Scientist: A tryptophan on a strand of phosphoglycerate mutase marks the site, with helices and loops around it. The target sequence is: MPAQKILVIRHAEKPEHHVTAGVDESGQPDSKSLTPRGWQRAGALVQFFAPGDHDPPPPLKRPKYLFAAYADPASDDDSKRPRQTIEPLAAHLGPASSIDDSCRKDELQKVIGKAMSADGTVLIAWEHKRIPPLAHLLVPEGEPVPNWPDDRFDMVWIFDWVGGAWHLTQVPQLLLAGDRAEPIV

The starting design, a 94-residue minibinder, is: DDTEVYTLRARRYTVIVRLKNPSPESEDVARELVTLAMYILFDPEAVPHTETTDDDGNTIVTVVINGLELIFTYKPDGTIEATVDVEDFLKATR

Folding the sequences together gives this model.
Amino acid sequence: MPAQKILVIRHAEKPEHHVTAGVDESGQPDSKSLTPRGWQRAGALVQFFAPGDHDPPPPLKRPKYLFAAYADPASDDDSKRPRQTIEPLAAHLGPASSIDDSCRKDELQKVIGKAMSADGTVLIAWEHKRIPPLAHLLVPEGEPVPNWPDDRFDMVWIFDWVGGAWHLTQVPQLLLAGDRAEPIV
Amino acid sequence: DDTEVYTLRARRYTVIVRLKNPSPESEDVARELVTLAMYILFDPEAVPHTETTDDDGNTIVTVVINGLELIFTYKPDGTIEATVDVEDFLKATR
């Protein structure tokens, strides 16, 4: 049975010039990694999506399939942050839910094709500028899709198959101090 | 002959699935066919198939599943069509 629900998040907090450095998995400074706040969010997403061995409250669902944008080591433009954001969740879910990072950030049709064909709930971690174009591959033409703001890391876009089409709703994460409840508009 | 028509939309595409001899499984079959048609469109290397072009400029895609030939017609205007007998599909996929 094809996917009934696709969840999309932006990768967690990134370094900002003049403010906060990124930190890799070994504790070393890395501009292409999450900030400490970003790692806190990645850790909090574990219980958010997969509380114990239960589903989270609706409209969320425990994901079975995880996708993250591929980070080409030779690219100056790619980052490790999409994968890092969901790596703690993947570890919690186990090897049957290992992260598929085979699609580059601009290969939107490819990742959506894989997501739609999966036999369970999908979670996709991506960069914010490409999330609205991903949404447009799913929702019917003419349905409004807002831009994803530069300063929002704290939202879930939920695509549900209802009545013969994909429909977009939003759920705030509300995981860290300063998170905002209002949807992206 | 009893035929049910399912029309589903994704982005600018309209997928029309005509199911012969419908059954309680028909909505699931239609969903699977729509998903397959869109998967082939979005990632053609992921699904083994053959392609030809007809005289009207349509792309005719054939997928073989356990001996069943599924034929999808991809029209230039974004319409995608398939006609399948429900029992034949269930035998091939269940």

Colleague: That is the target's Trp161, which meets the binder's first strand and first helix. All structures and binding effects here are computed, with no experimental measurement. Each step mutates the template, the best binder so far, and is compared with it.

Scientist: In the binder, strand residue Arg9 makes a backbone hydrogen bond with target Gly164, and loop residue Arg12 grazes target Glu141. Helix residue Arg31 lies against target Met1, Pro2 and Trp161 and bonds to Ala3's backbone. Is R9M/R12I/R31V bad news for binding?

Colleague: Yes, predicted binding is far worse, with no reliable placement on the target. Valine probably cannot match Arg31's reach, but the three mutations aren't separated.

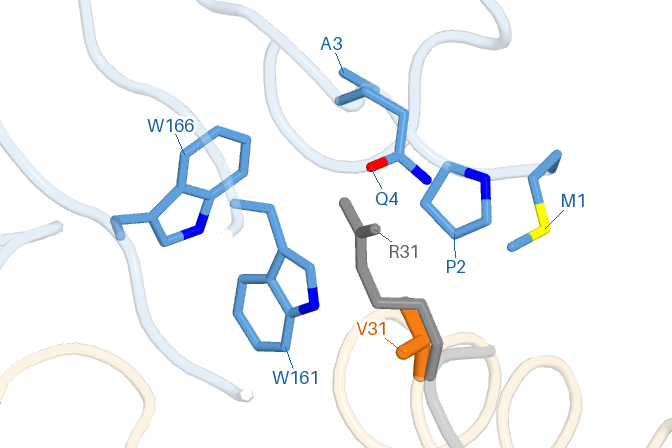
R31V overlaid on the template's pose near target Met1, Pro2 and Trp161, with the old side chain gray, the new one orange and target residues blue. In every panel, a dashed line is a polar contact in that particular model; the text follows the consensus of the predictions, so the two can differ.

Scientist: In the binder's loops, Arg11 touches target His136 and Leu137 and pairs backbones with Val139 and Glu141, while Asp43 meets target Lys110. With R11Y/D43E, would binding suffer?

Colleague: Yes, severely, according to the prediction. No convincing complex emerges, so contacts can't tell us which mutation is responsible.

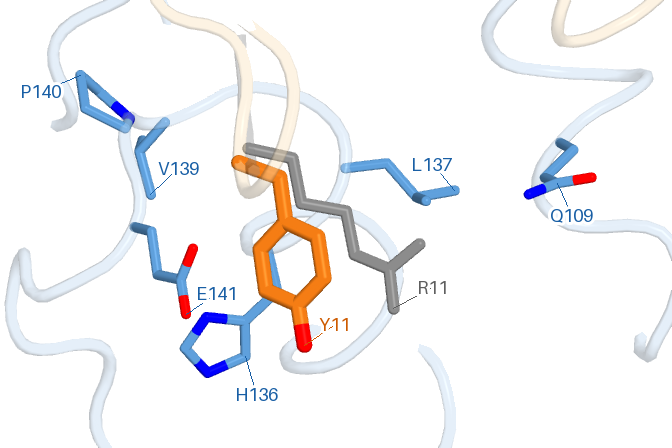
R11Y overlaid on the template's pose near target His136, Leu137 and Glu141.

Scientist: Asp28, on the binder's helix, rests against target Met1. Does D28M favour binding or disfavour it?

Colleague: It strongly disfavours predicted binding, and the docking becomes uncertain. Perhaps a negative charge suits the target's nearby amino terminus.

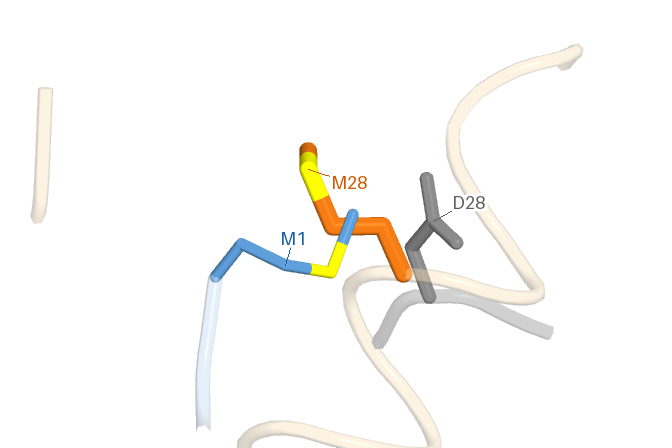
D28M beside target Met1.

Scientist: Further along that helix, Thr35 sits among target Pro2, Met116 and Ser117. Is T35Q bad news?

Colleague: Yes, modelled binding is much poorer, without a dependable pose. Glutamine may be too long for the space threonine occupies.

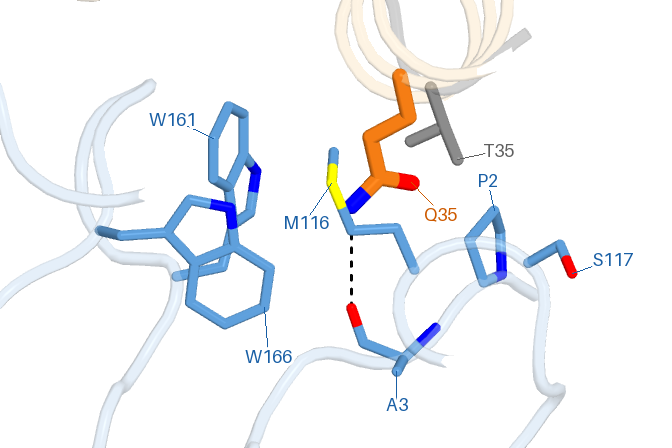
T35Q among target Pro2, Met116 and Ser117.

Scientist: R11L/R12V replaces both binder arginines beside the target's His136 to Glu141 stretch. Would binding suffer?

Colleague: Yes, it is expected to fall sharply, and the binding position is unresolved. Two greasy side chains may suit this loop poorly, though neither can be blamed individually.

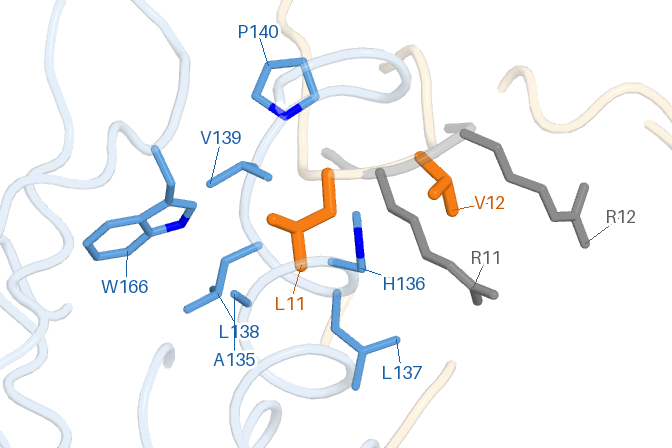
R11L/R12V overlaid on the template's pose near target His136, Leu137 and Val139.

Scientist: The binder's strand residue Ala10 brushes target Leu137, Leu138 and Val139, and its Arg12 skims Glu141. Its helix residue Phe42 nestles against target Gln109, Ile112, Gly113 and Leu137. Does A10K/R12N/F42Y favour binding or disfavour it?

Colleague: It heavily disfavours computed binding, leaving no trustworthy arrangement. Tyrosine's hydroxyl might fit badly in that largely nonpolar patch, but the other mutations could matter too.

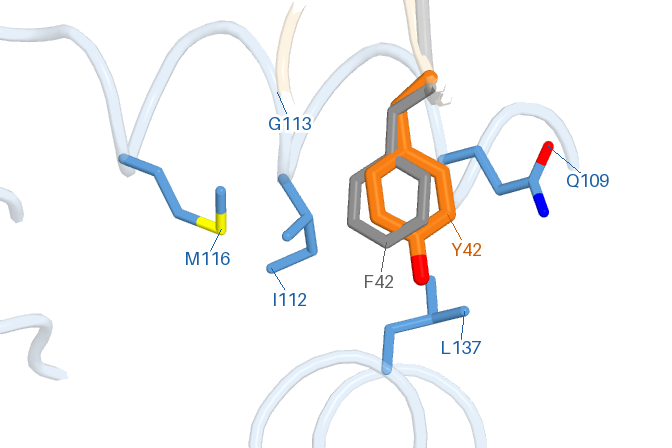
F42Y overlaid on the template's pose near target Gln109, Ile112 and Leu137.

Scientist: Binder Leu8, on the strand, touches target Trp161 and Gly164, and Glu32, on the helix, touches target Pro2. Is L8M/E32D bad news?

Colleague: Yes, the prediction is far worse and can't place the binder with confidence. Both mutations are conservative, so leucine's shape or glutamate's length may matter.

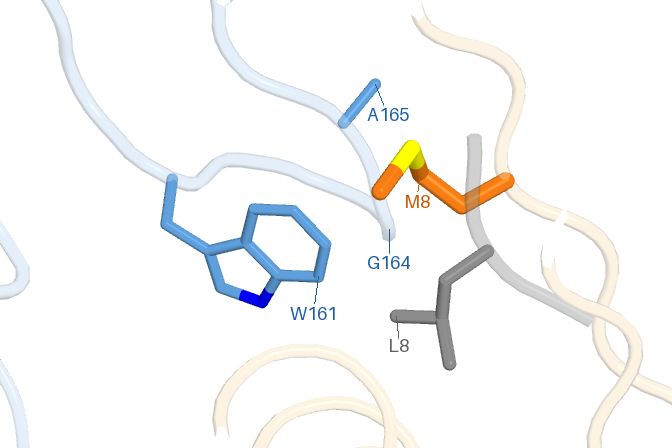
L8M beside target Trp161 and Gly164.

Scientist: Val34, on the binder's helix, only just reaches target Trp161. If V34Y were made, would binding suffer?

Colleague: No, predicted binding actually improves greatly. Tyr34 lies against target Met116 and Trp161, its ring probably filling space that valine leaves empty. This becomes the template.

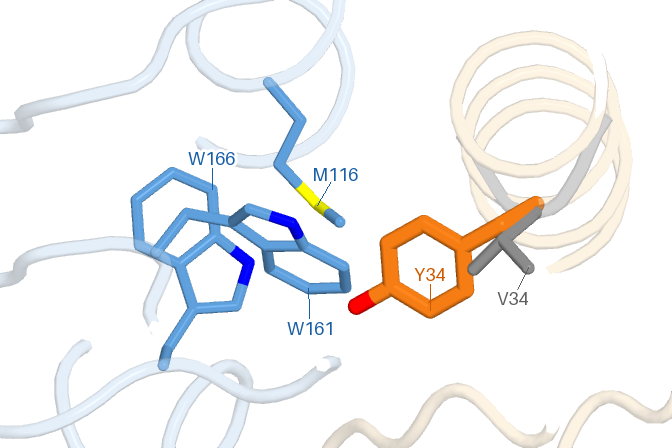
V34Y near target Met116, Trp161 and Trp166.

Scientist: On the same helix, Arg31 contacts the target's first residues and Trp161, Thr35 sits near target Pro2, and Tyr39 covers target Gly113 and Ser117. Does R31D/T35L/Y39H favour binding or disfavour it?

Colleague: It strongly disfavours modelled binding, with no settled pose. Losing Arg31's long side chain is again a plausible cause, and again it isn't isolated.

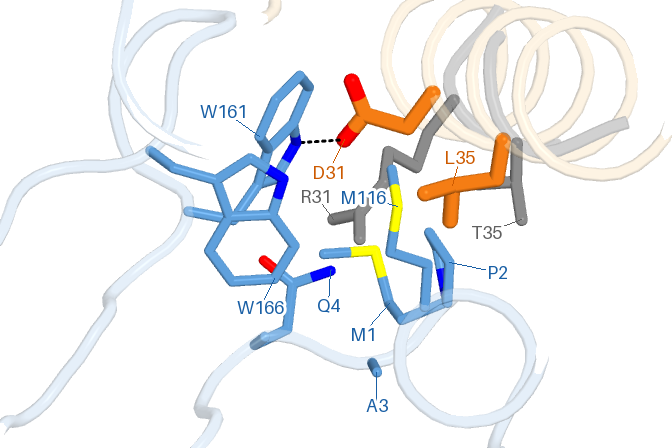
R31D/T35L near target Pro2, Met116 and Trp161.

Scientist: Binder Arg11 now touches target Leu137 and pairs backbones with Val139 and Glu141, while Asp28 meets target Met1. Is R11F/D28E bad news?

Colleague: No, it's good news for predicted binding, and both mutations enter the template. Each keeps its contacts, although binder Tyr34, Met38 and Phe42 lose touch with target Met116. The contacts don't explain the gain, or say which mutation earns it.

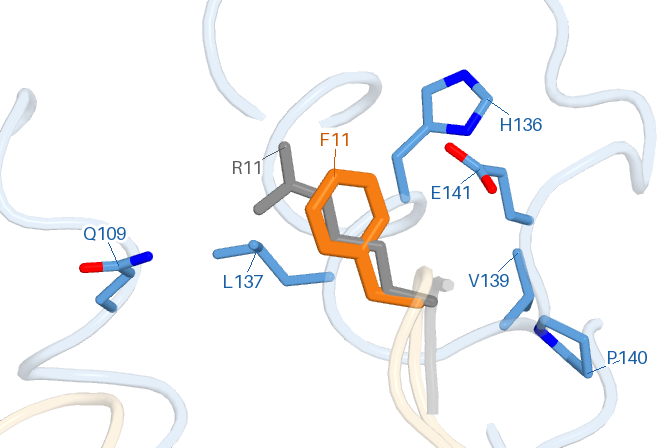
R11F beside target Leu137, Val139 and Glu141.

Scientist: Binder Glu28 touches target Met1, and Phe42 touches target Gln109, Ile112 and Leu137. With E28I/F42T, would binding suffer?

Colleague: Yes, computed binding drops steeply. Ile28 adds target Pro2, and binder Arg31 bonds to the backbone of target Met116, but Thr42 retains only Gln109. Binder Arg12 and Tyr39 also lose contacts. The missing ring is a likely cause, possibly alongside the missing charge.

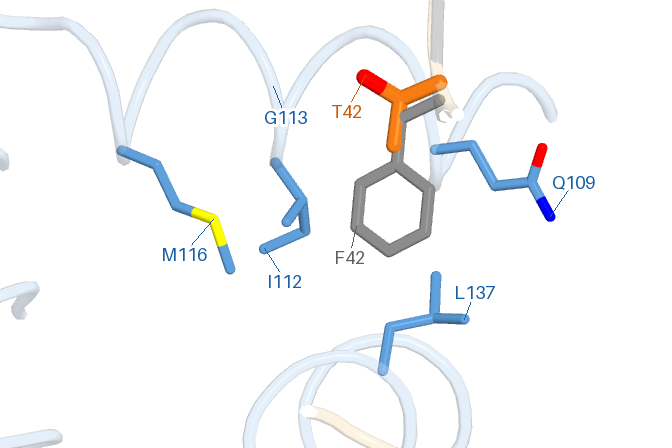
F42T near target Gln109, Ile112 and Leu137.

Scientist: Binder Tyr39 lies along the target helix at Gly113, Lys114 and Ser117. Does Y39E favour binding or disfavour it?

Colleague: Neither, it seems from the prediction, so the template stays. Glu39 hydrogen-bonds to Ser117, binder Met38 regains target Met116, and binder Asp43 forms a salt bridge with Lys114. These gains may simply offset the ring's lost packing.

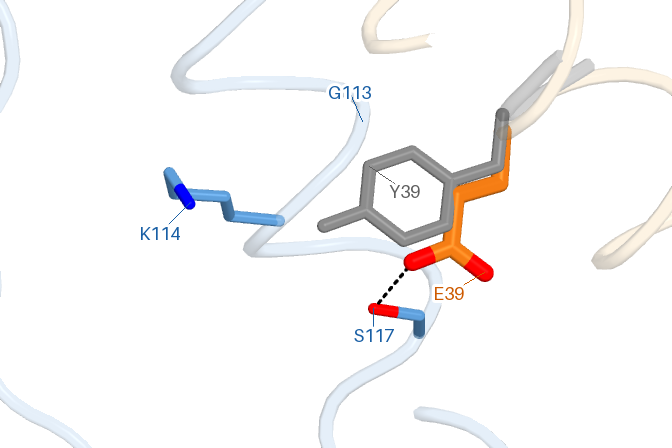
Y39E beside target Gly113, Lys114 and Ser117.

Scientist: The template's Tyr34 leans on target Trp161 and hydrogen-bonds to Trp166. Is Y34M bad news?

Colleague: Yes, binding is predicted to weaken. Met34 scarcely reaches Trp161 and lacks the hydrogen bond, suggesting that a hydrophobic side chain alone doesn't replace tyrosine's ring and hydroxyl.

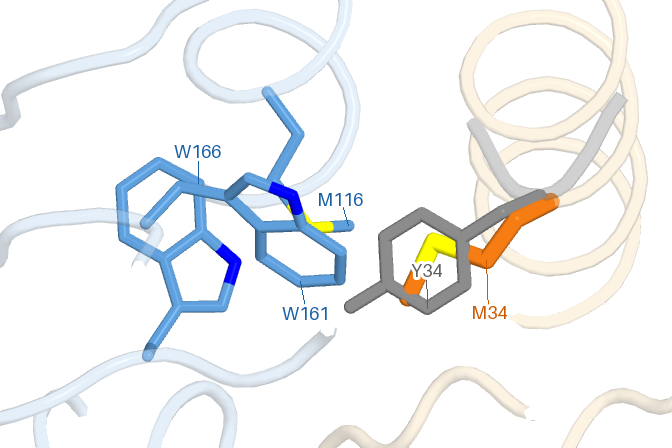
Y34M near target Trp161 and Trp166.

Scientist: Arg12, in the binder's loop, now rests on target Glu141. If R12K were made, would binding suffer?

Colleague: No, it is expected to hold about steady, and the template is unchanged. Lys12 keeps that contact, and binder Phe11 picks up target His136. Either long, positive side chain seems to serve beside the glutamate.

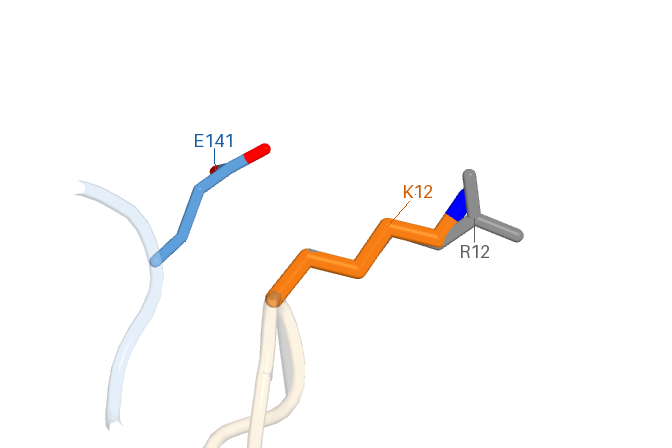
R12K beside target Glu141.

Scientist: Binder Phe11 touches target Leu137 and pairs backbones with Val139 and Glu141. Tyr39 still covers target Gly113, Lys114 and Ser117, while Thr83, on the binder's sixth strand, has no lasting target contact. Does F11G/Y39E/T83D favour binding or disfavour it?

Colleague: It favours predicted binding, and all three join the template. Gly11 makes backbone hydrogen bonds with target Leu137 and Leu138 as well as Val139 and Glu141. Glu39 touches and bonds to Ser117, and Asp83 stays out of the interface. Binder Asp43 forms the salt bridge to Lys114, and binder Met38 takes over from Thr35 against target Met116.

Since Y39E alone changes little, glycine's flexibility may be helping the backbones fit together. Nothing isolates it, however, and T83D could contribute.

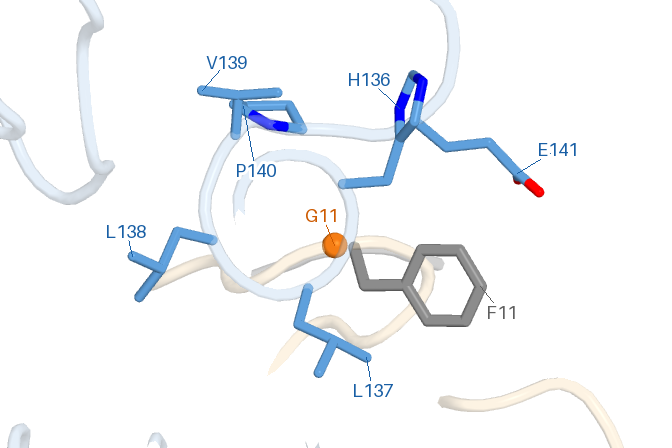
F11G beside target Leu137, Leu138, Val139 and Glu141.

Scientist: Binder Gly11 holds those backbone bonds, Phe42 contacts target Gln109, Ile112, Gly113 and Leu137, and Asp43 pairs with target Lys114. Is G11Q/F42H/D43M bad news?

Colleague: Yes, modelled binding is far worse. Gln11 loses the backbone bonds to Leu137 and Leu138, His42 reaches only Gln109, and Met43 trades the salt bridge for contact with target Gln109 and Lys110. Binder Tyr34 also loses its bond to target Trp166. Any of these losses might outweigh the contacts gained elsewhere on the binder's helix.

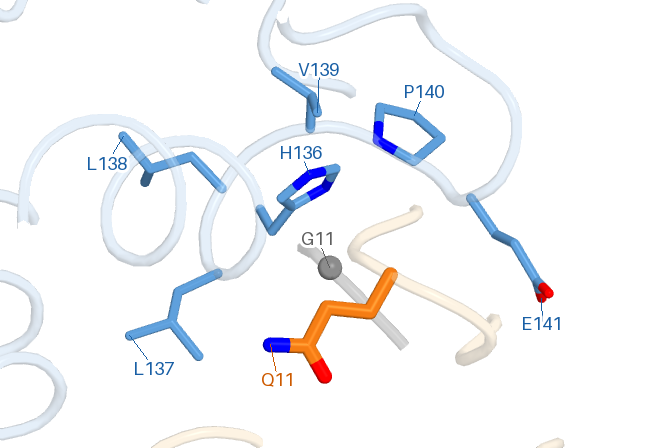
G11Q beside target Leu137, Leu138, Val139 and Glu141.

Scientist: Binder Glu32 touches target Pro2, and Phe42 occupies the patch around target Ile112 and Leu137. With E32Q/F42V, would binding suffer?

Colleague: Yes, by a large margin in the prediction. Gln32 keeps Pro2, whereas Val42 holds only target Gln109, and binder Leu8, Glu39 and Asp43 lose some packing. That points toward valine being too small, without clearing E32Q.

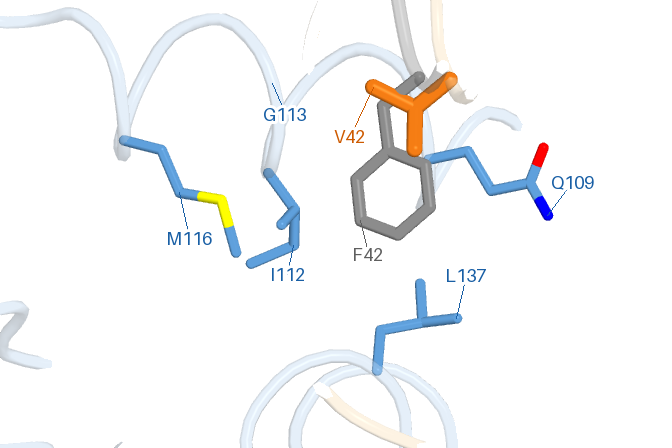
F42V near target Gln109, Ile112 and Leu137.

Scientist: F42Q changes only that ring, in its seat against target Gln109, Ile112, Gly113 and Leu137. Does it favour binding or disfavour it?

Colleague: It strongly disfavours computed binding. Gln42 touches Gln109 and Gly113 and bonds to Gly113's backbone, but gives up Ile112 and Leu137. Binder Leu8, Glu39 and Asp43 lose packing again. A hydrogen bond apparently can't repay the lost hydrophobic contact.

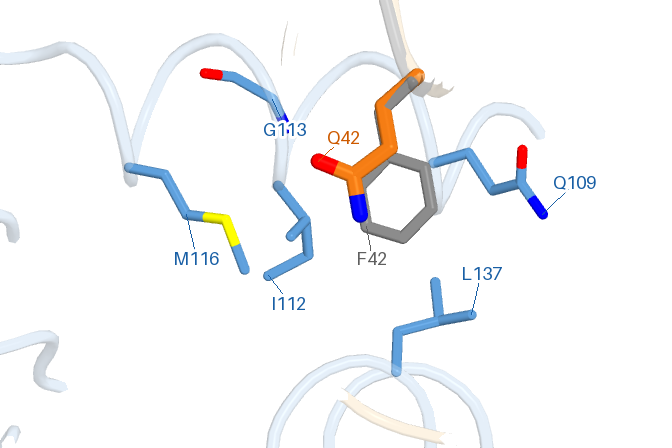
F42Q near target Gln109, Ile112, Gly113 and Leu137.

Scientist: Which design ranks best overall?

Colleague: The one carrying R11G/D28E/V34Y/Y39E/T83D relative to the start. It is predicted to bind far better, with a confidently modelled interface. Its sequence is: DDTEVYTLRAGRYTVIVRLKNPSPESEEVARELYTLAMEILFDPEAVPHTETTDDDGNTIVTVVINGLELIFTYKPDGTIEADVDVEDFLKATR

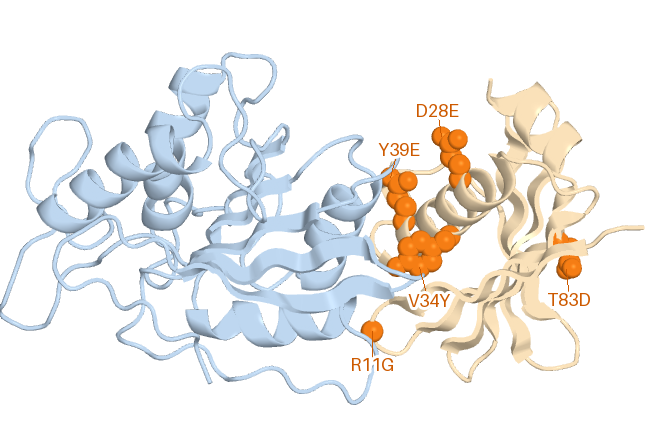
The whole final complex, with the target pale blue, the binder pale orange and side chains that differ from the start as orange spheres.

Scientist: So what does this target want from a binder?

Colleague: The predictions favour two aromatic anchors on the binder's helix, each supported by single mutations. Tyr34 sets its ring against target Trp161 and hydrogen-bonds to Trp166, while Phe42 covers target Ile112 and Leu137.

They also favour an acidic residue at binder position 28, near target Met1, and compact threonine at 35. With less certainty, because these mutations come in groups, they favour keeping binder Leu8 and Arg31 against Trp161, Glu32 beside target Pro2 and Asp43 opposite target Lys114. The same caution applies to Gly11, whose backbone bonds along the target's Leu137 to Glu141 stretch. Binder position 39 accepts tyrosine or glutamate, and 12 accepts arginine or lysine.

For predicted binding, avoid methionine at 28, glutamine at 35, removing the ring at 34, and smaller or more polar side chains at 42.